Side-chain recognition between a minibinder and L-2-amino-thiazoline-4-carboxylic acid hydrolase

The surface that the binder covered on L-2-amino-thiazoline-4-carboxylic acid hydrolase from Eubacteriales was mostly helical, with nonpolar side chains lying among charged and polar ones. The binder was a helical miniprotein of 72 residues. Every structure and outcome described here was predicted by computer, and none was measured.

Target sequence: MAIQNEPKIKDDKVTNCLRSAIEQRAEWFYLMNDEAAKLGHDWEEYCRPAIFRCGCFRGDEMLENFEDKSDLKELAEYFMNHPNAKVFEKEIIESTDDVLIQHFFHCPLVAGWQKMTDDEELIAKMCDVAMDGDRGMFSRIPGVDFILEGTVAEGKPYCRLILKKNKEEKSEE

Starting binder sequence: QSFYDLMDEIEEAAEDGDDDEELDDLMDELRAQYGPFFGMNNEEKFEEMKQYLKNPPDNFDEFLQFMAMFLF

This is the structural model for those sequences.
């Protein structure tokens, strides 16, 4: 798989500065795990639960300001108003009461990892582990399943993130 | 008003140097609209960011780098 991660937006000072901060986080992620592997540790084993917990904290913070914590349309508005929408080049593909589908066309985490290694299998693995942040965040939304249908790190033209009401959801929760 | 439009207005106001009232209003708007995306209420941090914008004058680049640490 050949990773293609070229952003459409290239000449915006604010976007570039925010991307640089995320790219540095990706560089730290790679370097700390590279050193852990040298010490004989399986970095995935501790990174997944740690990143998932971080996602849970961020999800709880996100939902503090929601009128209805399970409202996917309120969530779509939150994502498109978030400063990182331009950073990841997010687009809403579908937004209904029951389904929210987003495509991300650029990933600064992948851009940061590409500065550190040419190993695209490793980049895909680091991306999947980092997605435990999103898994944690979206686990805080009542009655919603998160489905990841491919990523830029896997060689897809975008990351496809799906939030879908499950049939067990109750509107009164 | 998008986050990026607001950043452009803040940069312009900081460059002008004699629009202190406009700069304060713009920073208050930034905190009100986008503060929640930084997690908890960051009133003390926004006051620090105001100081970065005003001292020295025309200090948007330093302000931007300082703010980026709370988004990412």
């Amino acid at each position: 798989m050949a990773i293609q991660n070229e952003p459409k937006i290239k000449d915006d000072k604010v976007t570039n500065c925010l991307r640089s901060a995320i790219e540095q986080r990706a560089e730290w992620f790679y370097l700390m795990n590279d050193e852990a592997a040298k010490l004989g540790h399986d970095w995935e084993e501790y990174c997944r639960p740690a990143i998932f917990r971080c996602g849970c904290f961020r999800g709880d913070e996100m939902l503090e300001n929601f009128e209805d914590k399970s409202d996917l349309k309120e969530l779509a508005e939150y994502f498109m108003n978030h400063p990182n929408a331009k950073v990841f080049e997010k687009e809403i593909i579908e937004s209904t009461d029951d389904v929210l589908i987003q495509h991300f066309f650029h990933c600064p985490l992948v851009a940061g990892w590409q500065k550190m290694t040419d190993d695209e299998e490793l980049i895909a693995k680091m991306c999947d582990v980092a997605m435990d942040g999103d898994r944690g965040m979206f686990s805080r939304i009542p009655g919603v399943d998160f489905i990841l249908e491919g990523t830029v790190a896997e060689g897809k033209p975008y990351c496809r993130l799906i939030l879908k009401k499950n049939k067990e959801e109750k509107s009164e929760e | 008003q998008s986050f990026y439009d607001l950043m452009d207005e803040i940069e312009e106001a900081a460059e002008d140097g004699d629009d202190d009232e406009e700069l304060d209003d713009l920073m208050d708007e930034l905190r009100a609209q986008y503060g929640p995306f930084f997690g908890m209420n960051n009133e003390e941090k926004f006051e620090e960011m105001k100081q970065y914008l005003k001292n020295p004058p025309d200090n948007f680049d330093e302000f931007l780098q300082f703010m980026a640490m709370f988004l990412f």

In the starting model, the binder's first and fourth helices lay against the target around K13, V14 and C17, while its second helix covered target Y78, N81, H82 and P83. Each mutant was made from the best design so far, the incumbent, and compared with it. All substitutions were in the binder.

F60Q replaced a fourth-helix phenylalanine that only grazed target K13 and V14. Predicted affinity fell sharply. The mutant could not be placed reliably on the target, and since the ring had made so little contact, it may have served mainly to support the binder's own packing.

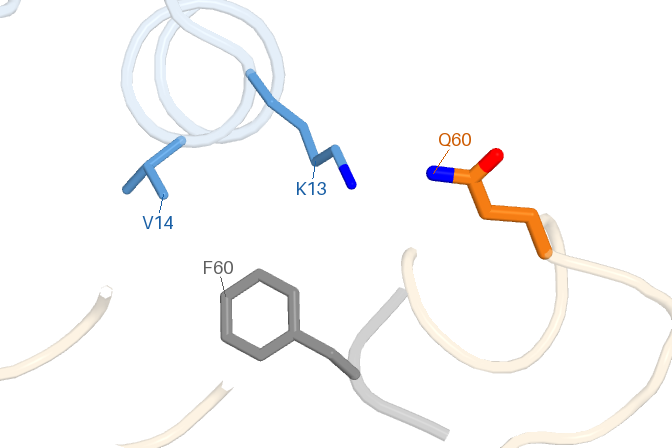
F60Q overlaid on the earlier pose near target K13 and V14, with the old side chain gray, the new one orange and target residues blue. Throughout, dashed lines are the polar contacts of just the one model drawn; the text follows the consensus of the predictions, so the two can differ.

N42D+K45L altered a loop asparagine and a third-helix lysine, neither in regular contact with the target. The pair ranked far lower, and no dependable complex emerged. The contacts did not explain this, although the added negative charge or a disturbed fold might have contributed.

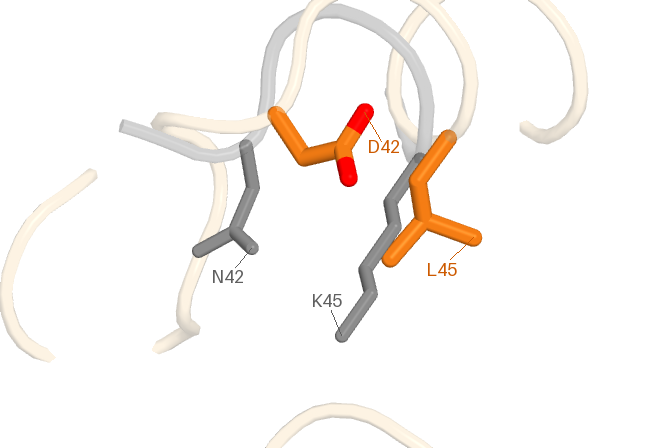
N42D+K45L overlaid on the earlier pose, with no target residue near enough to show.

Y4H+L64V changed two contact residues. Y4, in the first helix, rested on target V14, T15 and K86 and hydrogen-bonded to the P83 backbone, while L64, in the fourth, lay against target K13, V14 and C17. Computed binding went down steeply, leaving the binding mode uncertain. Both replacements were smaller and probably covered less nonpolar surface, but their effects could not be separated.

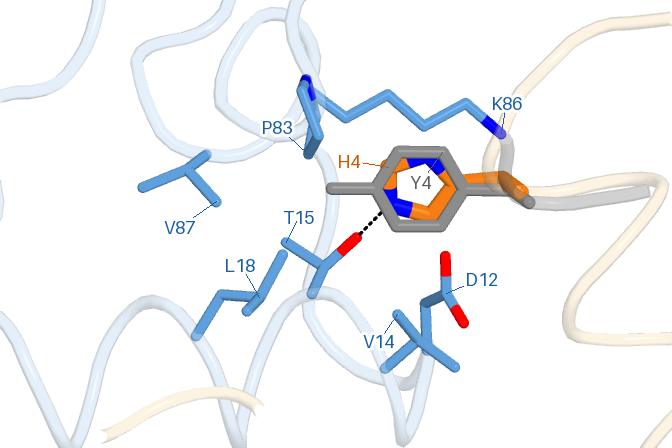
Y4H among target residues including V14, T15, P83 and K86.

F63A removed a fourth-helix ring that had no persistent target contact. It was predicted to be severely damaging. No convincing docked arrangement remained, which suggested that the phenylalanine helped hold the binder's helices together.

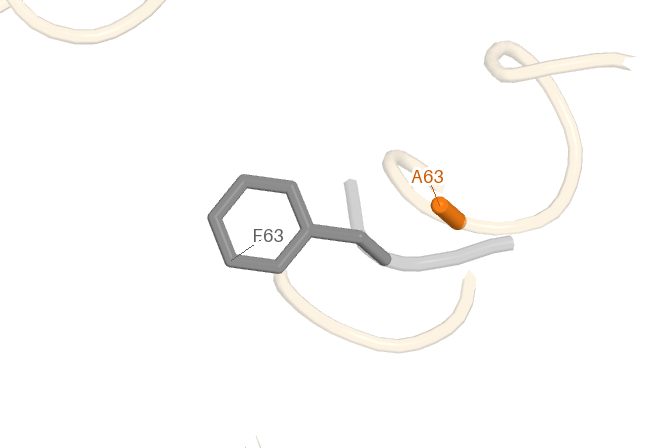
F63A, with no target residue within drawing range.

Y4W+F37L enlarged the residue lying on target V14, T15 and K86 and replaced a second-helix ring that covered target Y78, N81, H82 and P83. This mutant ranked lower. W4 kept the tyrosine's contacts and added packing with target L18 and P83, but L37 reached only H82 and P83. Binder S2 and F3 gained contact with target N81, whereas M7 left target V14 and E11 lost its salt bridge to target K13. The binder seemed to have shifted, giving up more than it gained.

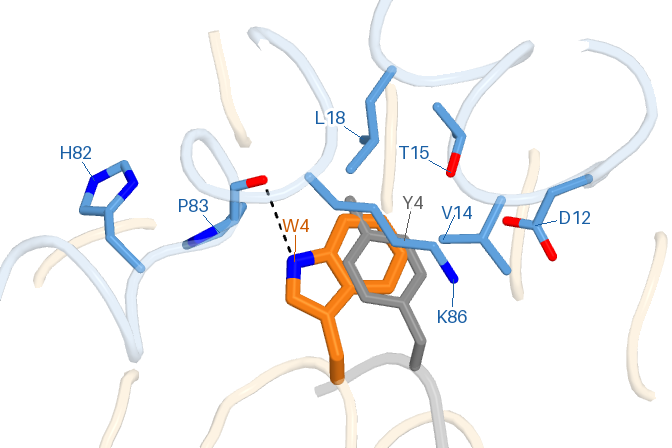
Y4W among target residues including V14, T15, L18, P83 and K86.

F72Q changed the binder's terminal residue, whose ring touched target L18, I22 and N84 and whose backbone hydrogen-bonded to target R25. Predicted affinity rose, and the mutant became the incumbent. Q72 lay against target R58 instead. Binder F3 gained contact with target V14 and L71 with target H82, while Y34 left target P83. A polar terminus may have let the neighboring nonpolar groups settle more favorably.

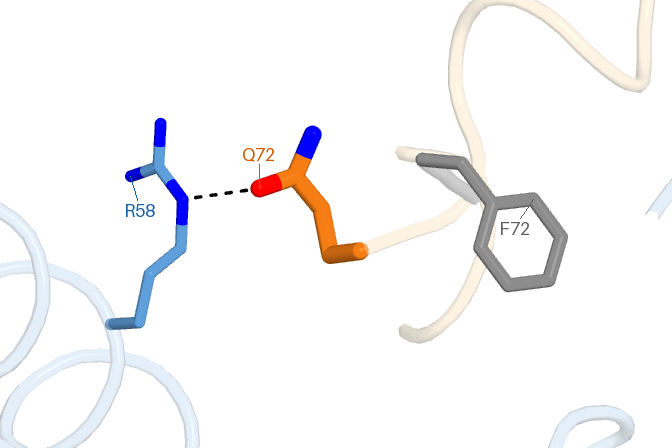
F72Q beside target R58, with the old binder overlaid on the new pose.

A68F put a ring in place of a fourth-helix methyl group that sat against target C17 and L18. The mutant ranked far below the incumbent. It had no well-defined position on the target, probably because a site fitted to alanine lacked room for phenylalanine.

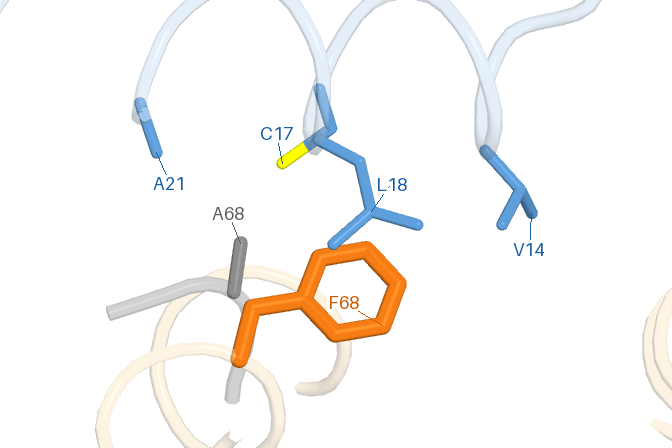
A68F beside target V14, C17, L18 and A21.

Q33D+M69Q changed residues in the second and fourth helices that had no lasting contact with the target. Computed binding went up, and both substitutions were carried forward with F72Q. Neither new residue engaged the target, but binder F38 gained contact with target L18. The benefit was presumably indirect and could not be assigned to either substitution.

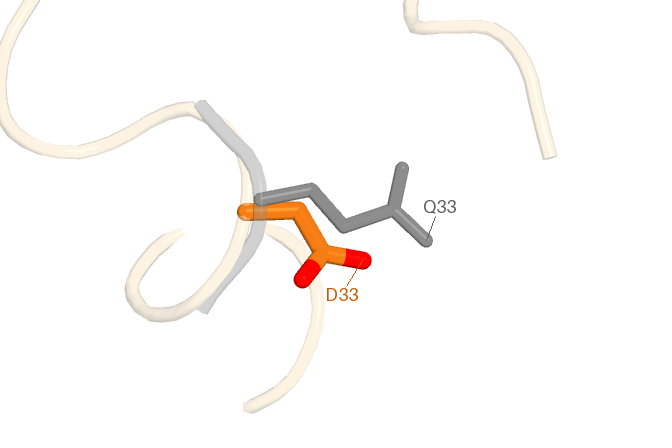
Q33D, with no target residue close enough to appear.

A68T+Q72N enlarged the alanine facing target C17 and L18 and shortened the terminal glutamine, which now only brushed target R58, E61 and H82. The combination was predicted to be very damaging. T68 retained both partners and N72 made a backbone hydrogen bond to target H82, but binder Y4 lost its packing with target P83, and F38 with target L18. The branched threonine may have wedged the surfaces apart, though N72 could also have been responsible.

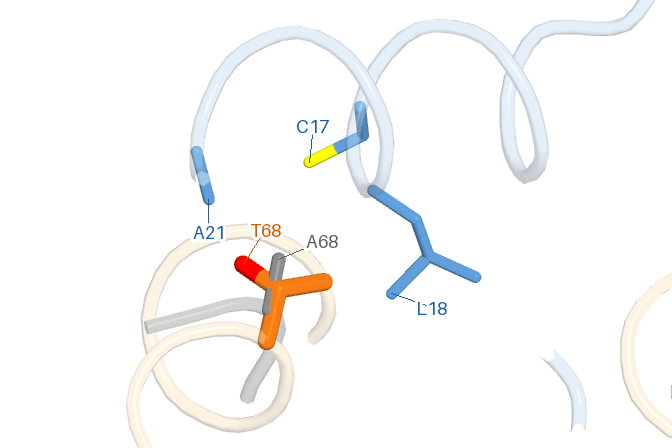
A68T beside target C17, L18 and A21.

F38A cut back a second-helix ring that spanned target L18 and P83. A large fall in predicted affinity followed, with no trustworthy model of the complex. A methyl group was probably too short to connect these two nonpolar parts of the site.

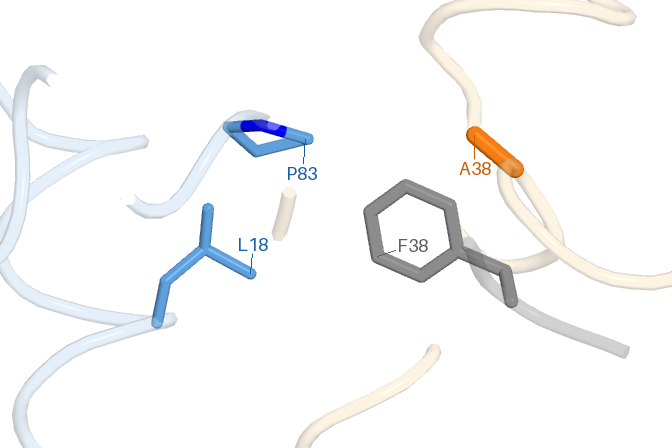
F38A overlaid on the earlier pose near target L18 and P83.

F37Y+F60Y added hydroxyls to two rings, the first lying on target Y78, N81, H82 and P83 and the second on target V14. The pair was predicted to be tolerated, ranking about level, and the incumbent stayed. Y37 kept its packing and hydrogen-bonded to the backbone of target Y78, while Y60 only skimmed K13 and V14. Set beside F60Q, this suggested that position 60 needed ring-like bulk more than close target contact.

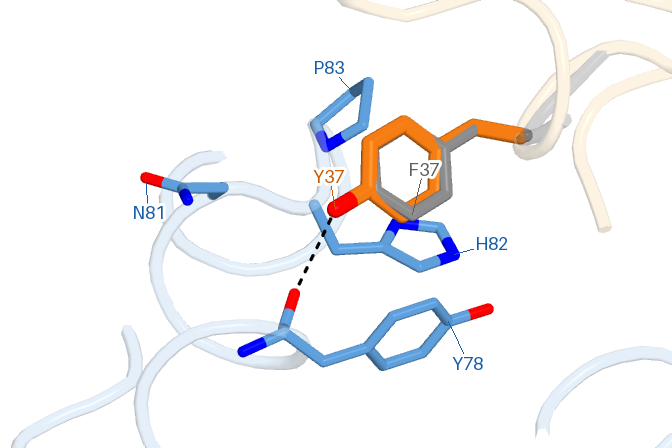
F37Y beside target Y78, N81, H82 and P83.

D61E+L64V lengthened a fourth-helix aspartate that formed a salt bridge with target K13 and shortened the leucine on target K13, V14 and C17. Computed binding went down markedly. E61 lay against C17 without the salt bridge, and V64 kept only V14 and C17. Binder Q72 gained a hydrogen bond to target E61, but F38 and A68 lost some packing. The withdrawal of both substituted residues from K13 was a plausible cause.

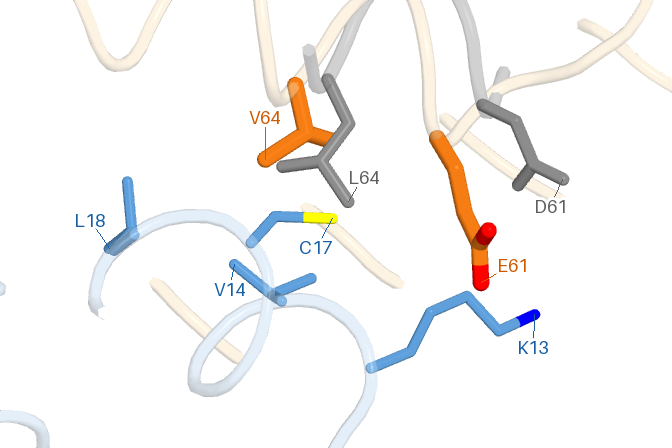
D61E+L64V beside target K13, V14, C17 and L18.

F38Y+A68M modified the ring on target L18 and P83 and the alanine on target C17 and L18. The mutant ranked much lower and could not be docked with any certainty. Crowding by methionine would have been consistent with A68F, although burying a tyrosine hydroxyl might also have been costly.

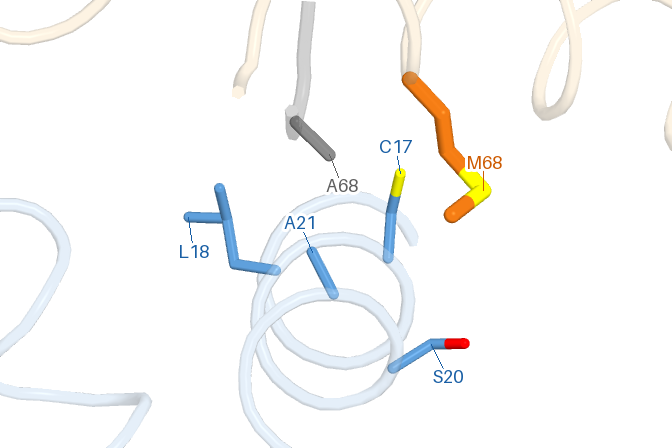
A68M beside target C17, L18, S20 and A21.

L64E+L71Q made two leucines polar, one against target K13, V14 and C17 and the other, in the binder's tail, against target L18, H82 and P83. Predicted affinity fell a long way, and no clear binding orientation survived. Carboxylates and amides give up water reluctantly, so either was probably a poor match for these largely nonpolar contacts.

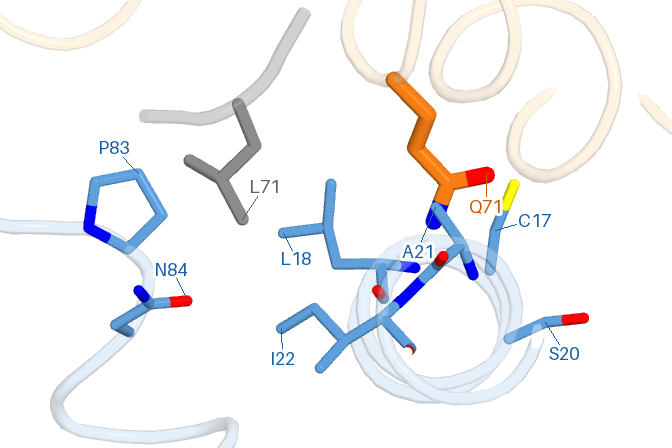
L71Q overlaid on the earlier pose near target residues including L18, I22, P83 and N84.

F37L+L64M exchanged the ring over target Y78, N81, H82 and P83 and the leucine on target K13, V14 and C17 for other nonpolar groups. Computed binding was essentially unchanged, so the incumbent was retained. L37 kept H82 and P83, and M64 kept V14 and C17. Binder S2 and F3 gained contact with target N81, perhaps offsetting packing lost here and by Y4 and L71. The result also pointed toward tryptophan as the liability in Y4W+F37L, without isolating it.

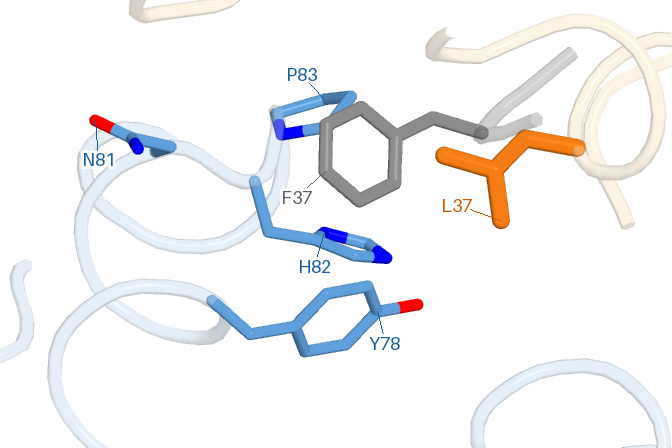
F37L beside target Y78, N81, H82 and P83.

S2D+P36Q replaced a loop serine that had no regular target partner and a second-helix proline at the edge of contact with target N65. The pair was predicted to be advantageous and was carried into a new incumbent. D2 remained free of the target, while Q36 hydrogen-bonded to N65. That bond, or relief of proline's strain on the helix, offered a likely explanation, though D2 may have contributed.

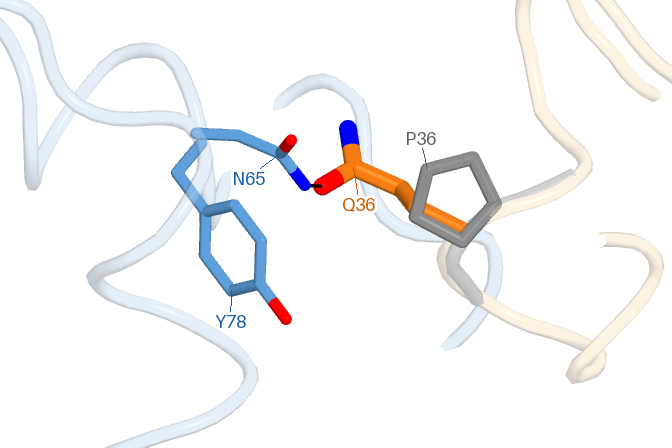
P36Q beside target N65 and Y78.

F37Y+A68D added a hydroxyl to the ring on target Y78, N81, H82 and P83 and a charge at the position facing target C17 and L18. The mutant ranked lower. Y37 again bonded to the Y78 backbone, but D68 touched only L18. Binder Q36 lost its hydrogen bond, F38 and L64 lost some packing, and binder D8 approached the like-charged target D12. Because Y37 had been tolerated in another pair, the carboxylate on a nonpolar patch was the likelier cause.

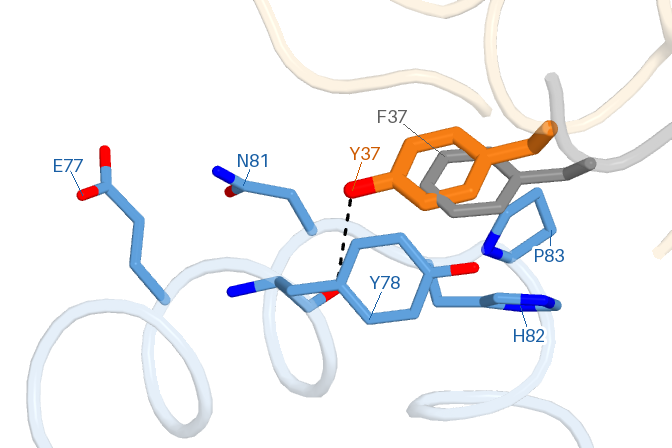
F37Y beside target E77, Y78, N81, H82 and P83.

E11Y replaced the first-helix glutamate that formed a salt bridge with target K13. Computed binding went down sharply, and the prediction gave no reliable complex. A neutral ring could not supply the ion pair, which probably helped to orient the binder.

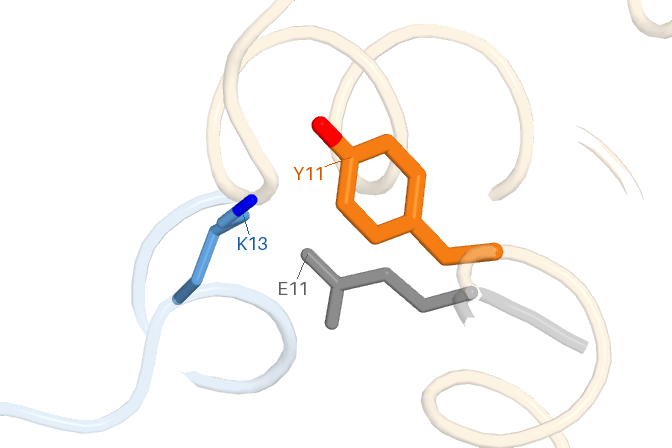
E11Y overlaid on the earlier pose near target K13.

The best design overall was S2D+Q33D+P36Q+M69Q+F72Q. It ranked far higher than the start, and its interface was predicted with confidence.

Final binder sequence: QDFYDLMDEIEEAAEDGDDDEELDDLMDELRADYGQFFGMNNEEKFEEMKQYLKNPPDNFDEFLQFMAQFLQ

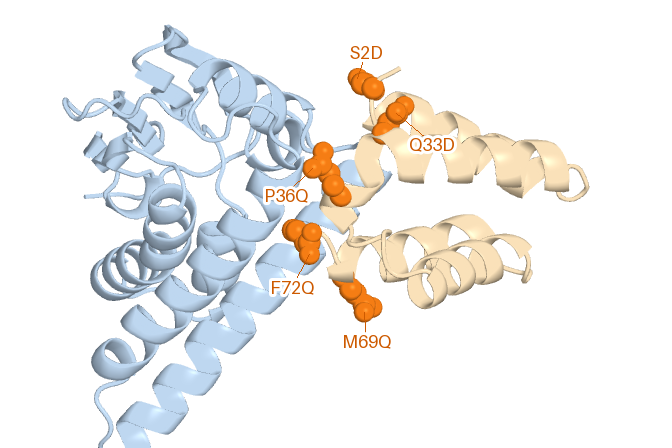
The final complex, with the target pale blue, the binder pale orange and the side chains that differ from the start as orange spheres.

The predictions favored a binder that covered target V14, C17, L18 and P83 with closely fitted, largely nonpolar side chains. Binder F3, Y4, F37 and F38 supplied rings, with Y4 also bonding to the target backbone, while M7, L64 and L71 supplied aliphatic surface and A68 a small methyl group. Around this center, the favored designs kept acidic E11 and D61 beside target K13, and the best had a hydrogen-bonding glutamine at 36 for target N65. Glutamine was preferred to phenylalanine at 72. Within paired substitutions, position 37 accepted tyrosine or leucine, 60 accepted tyrosine and 64 accepted methionine, all without predicted gain.

The predictions disfavored removing the rings at binder positions 38, 60 and 63, even where they scarcely met the target, and they disfavored N42D+K45L away from the interface. Mutants also ranked lower whenever they enlarged A68, gave up a salt bridge to target K13, replaced Y4, shortened L64 or made the contact leucines polar, although much of that evidence came from substitutions made in pairs.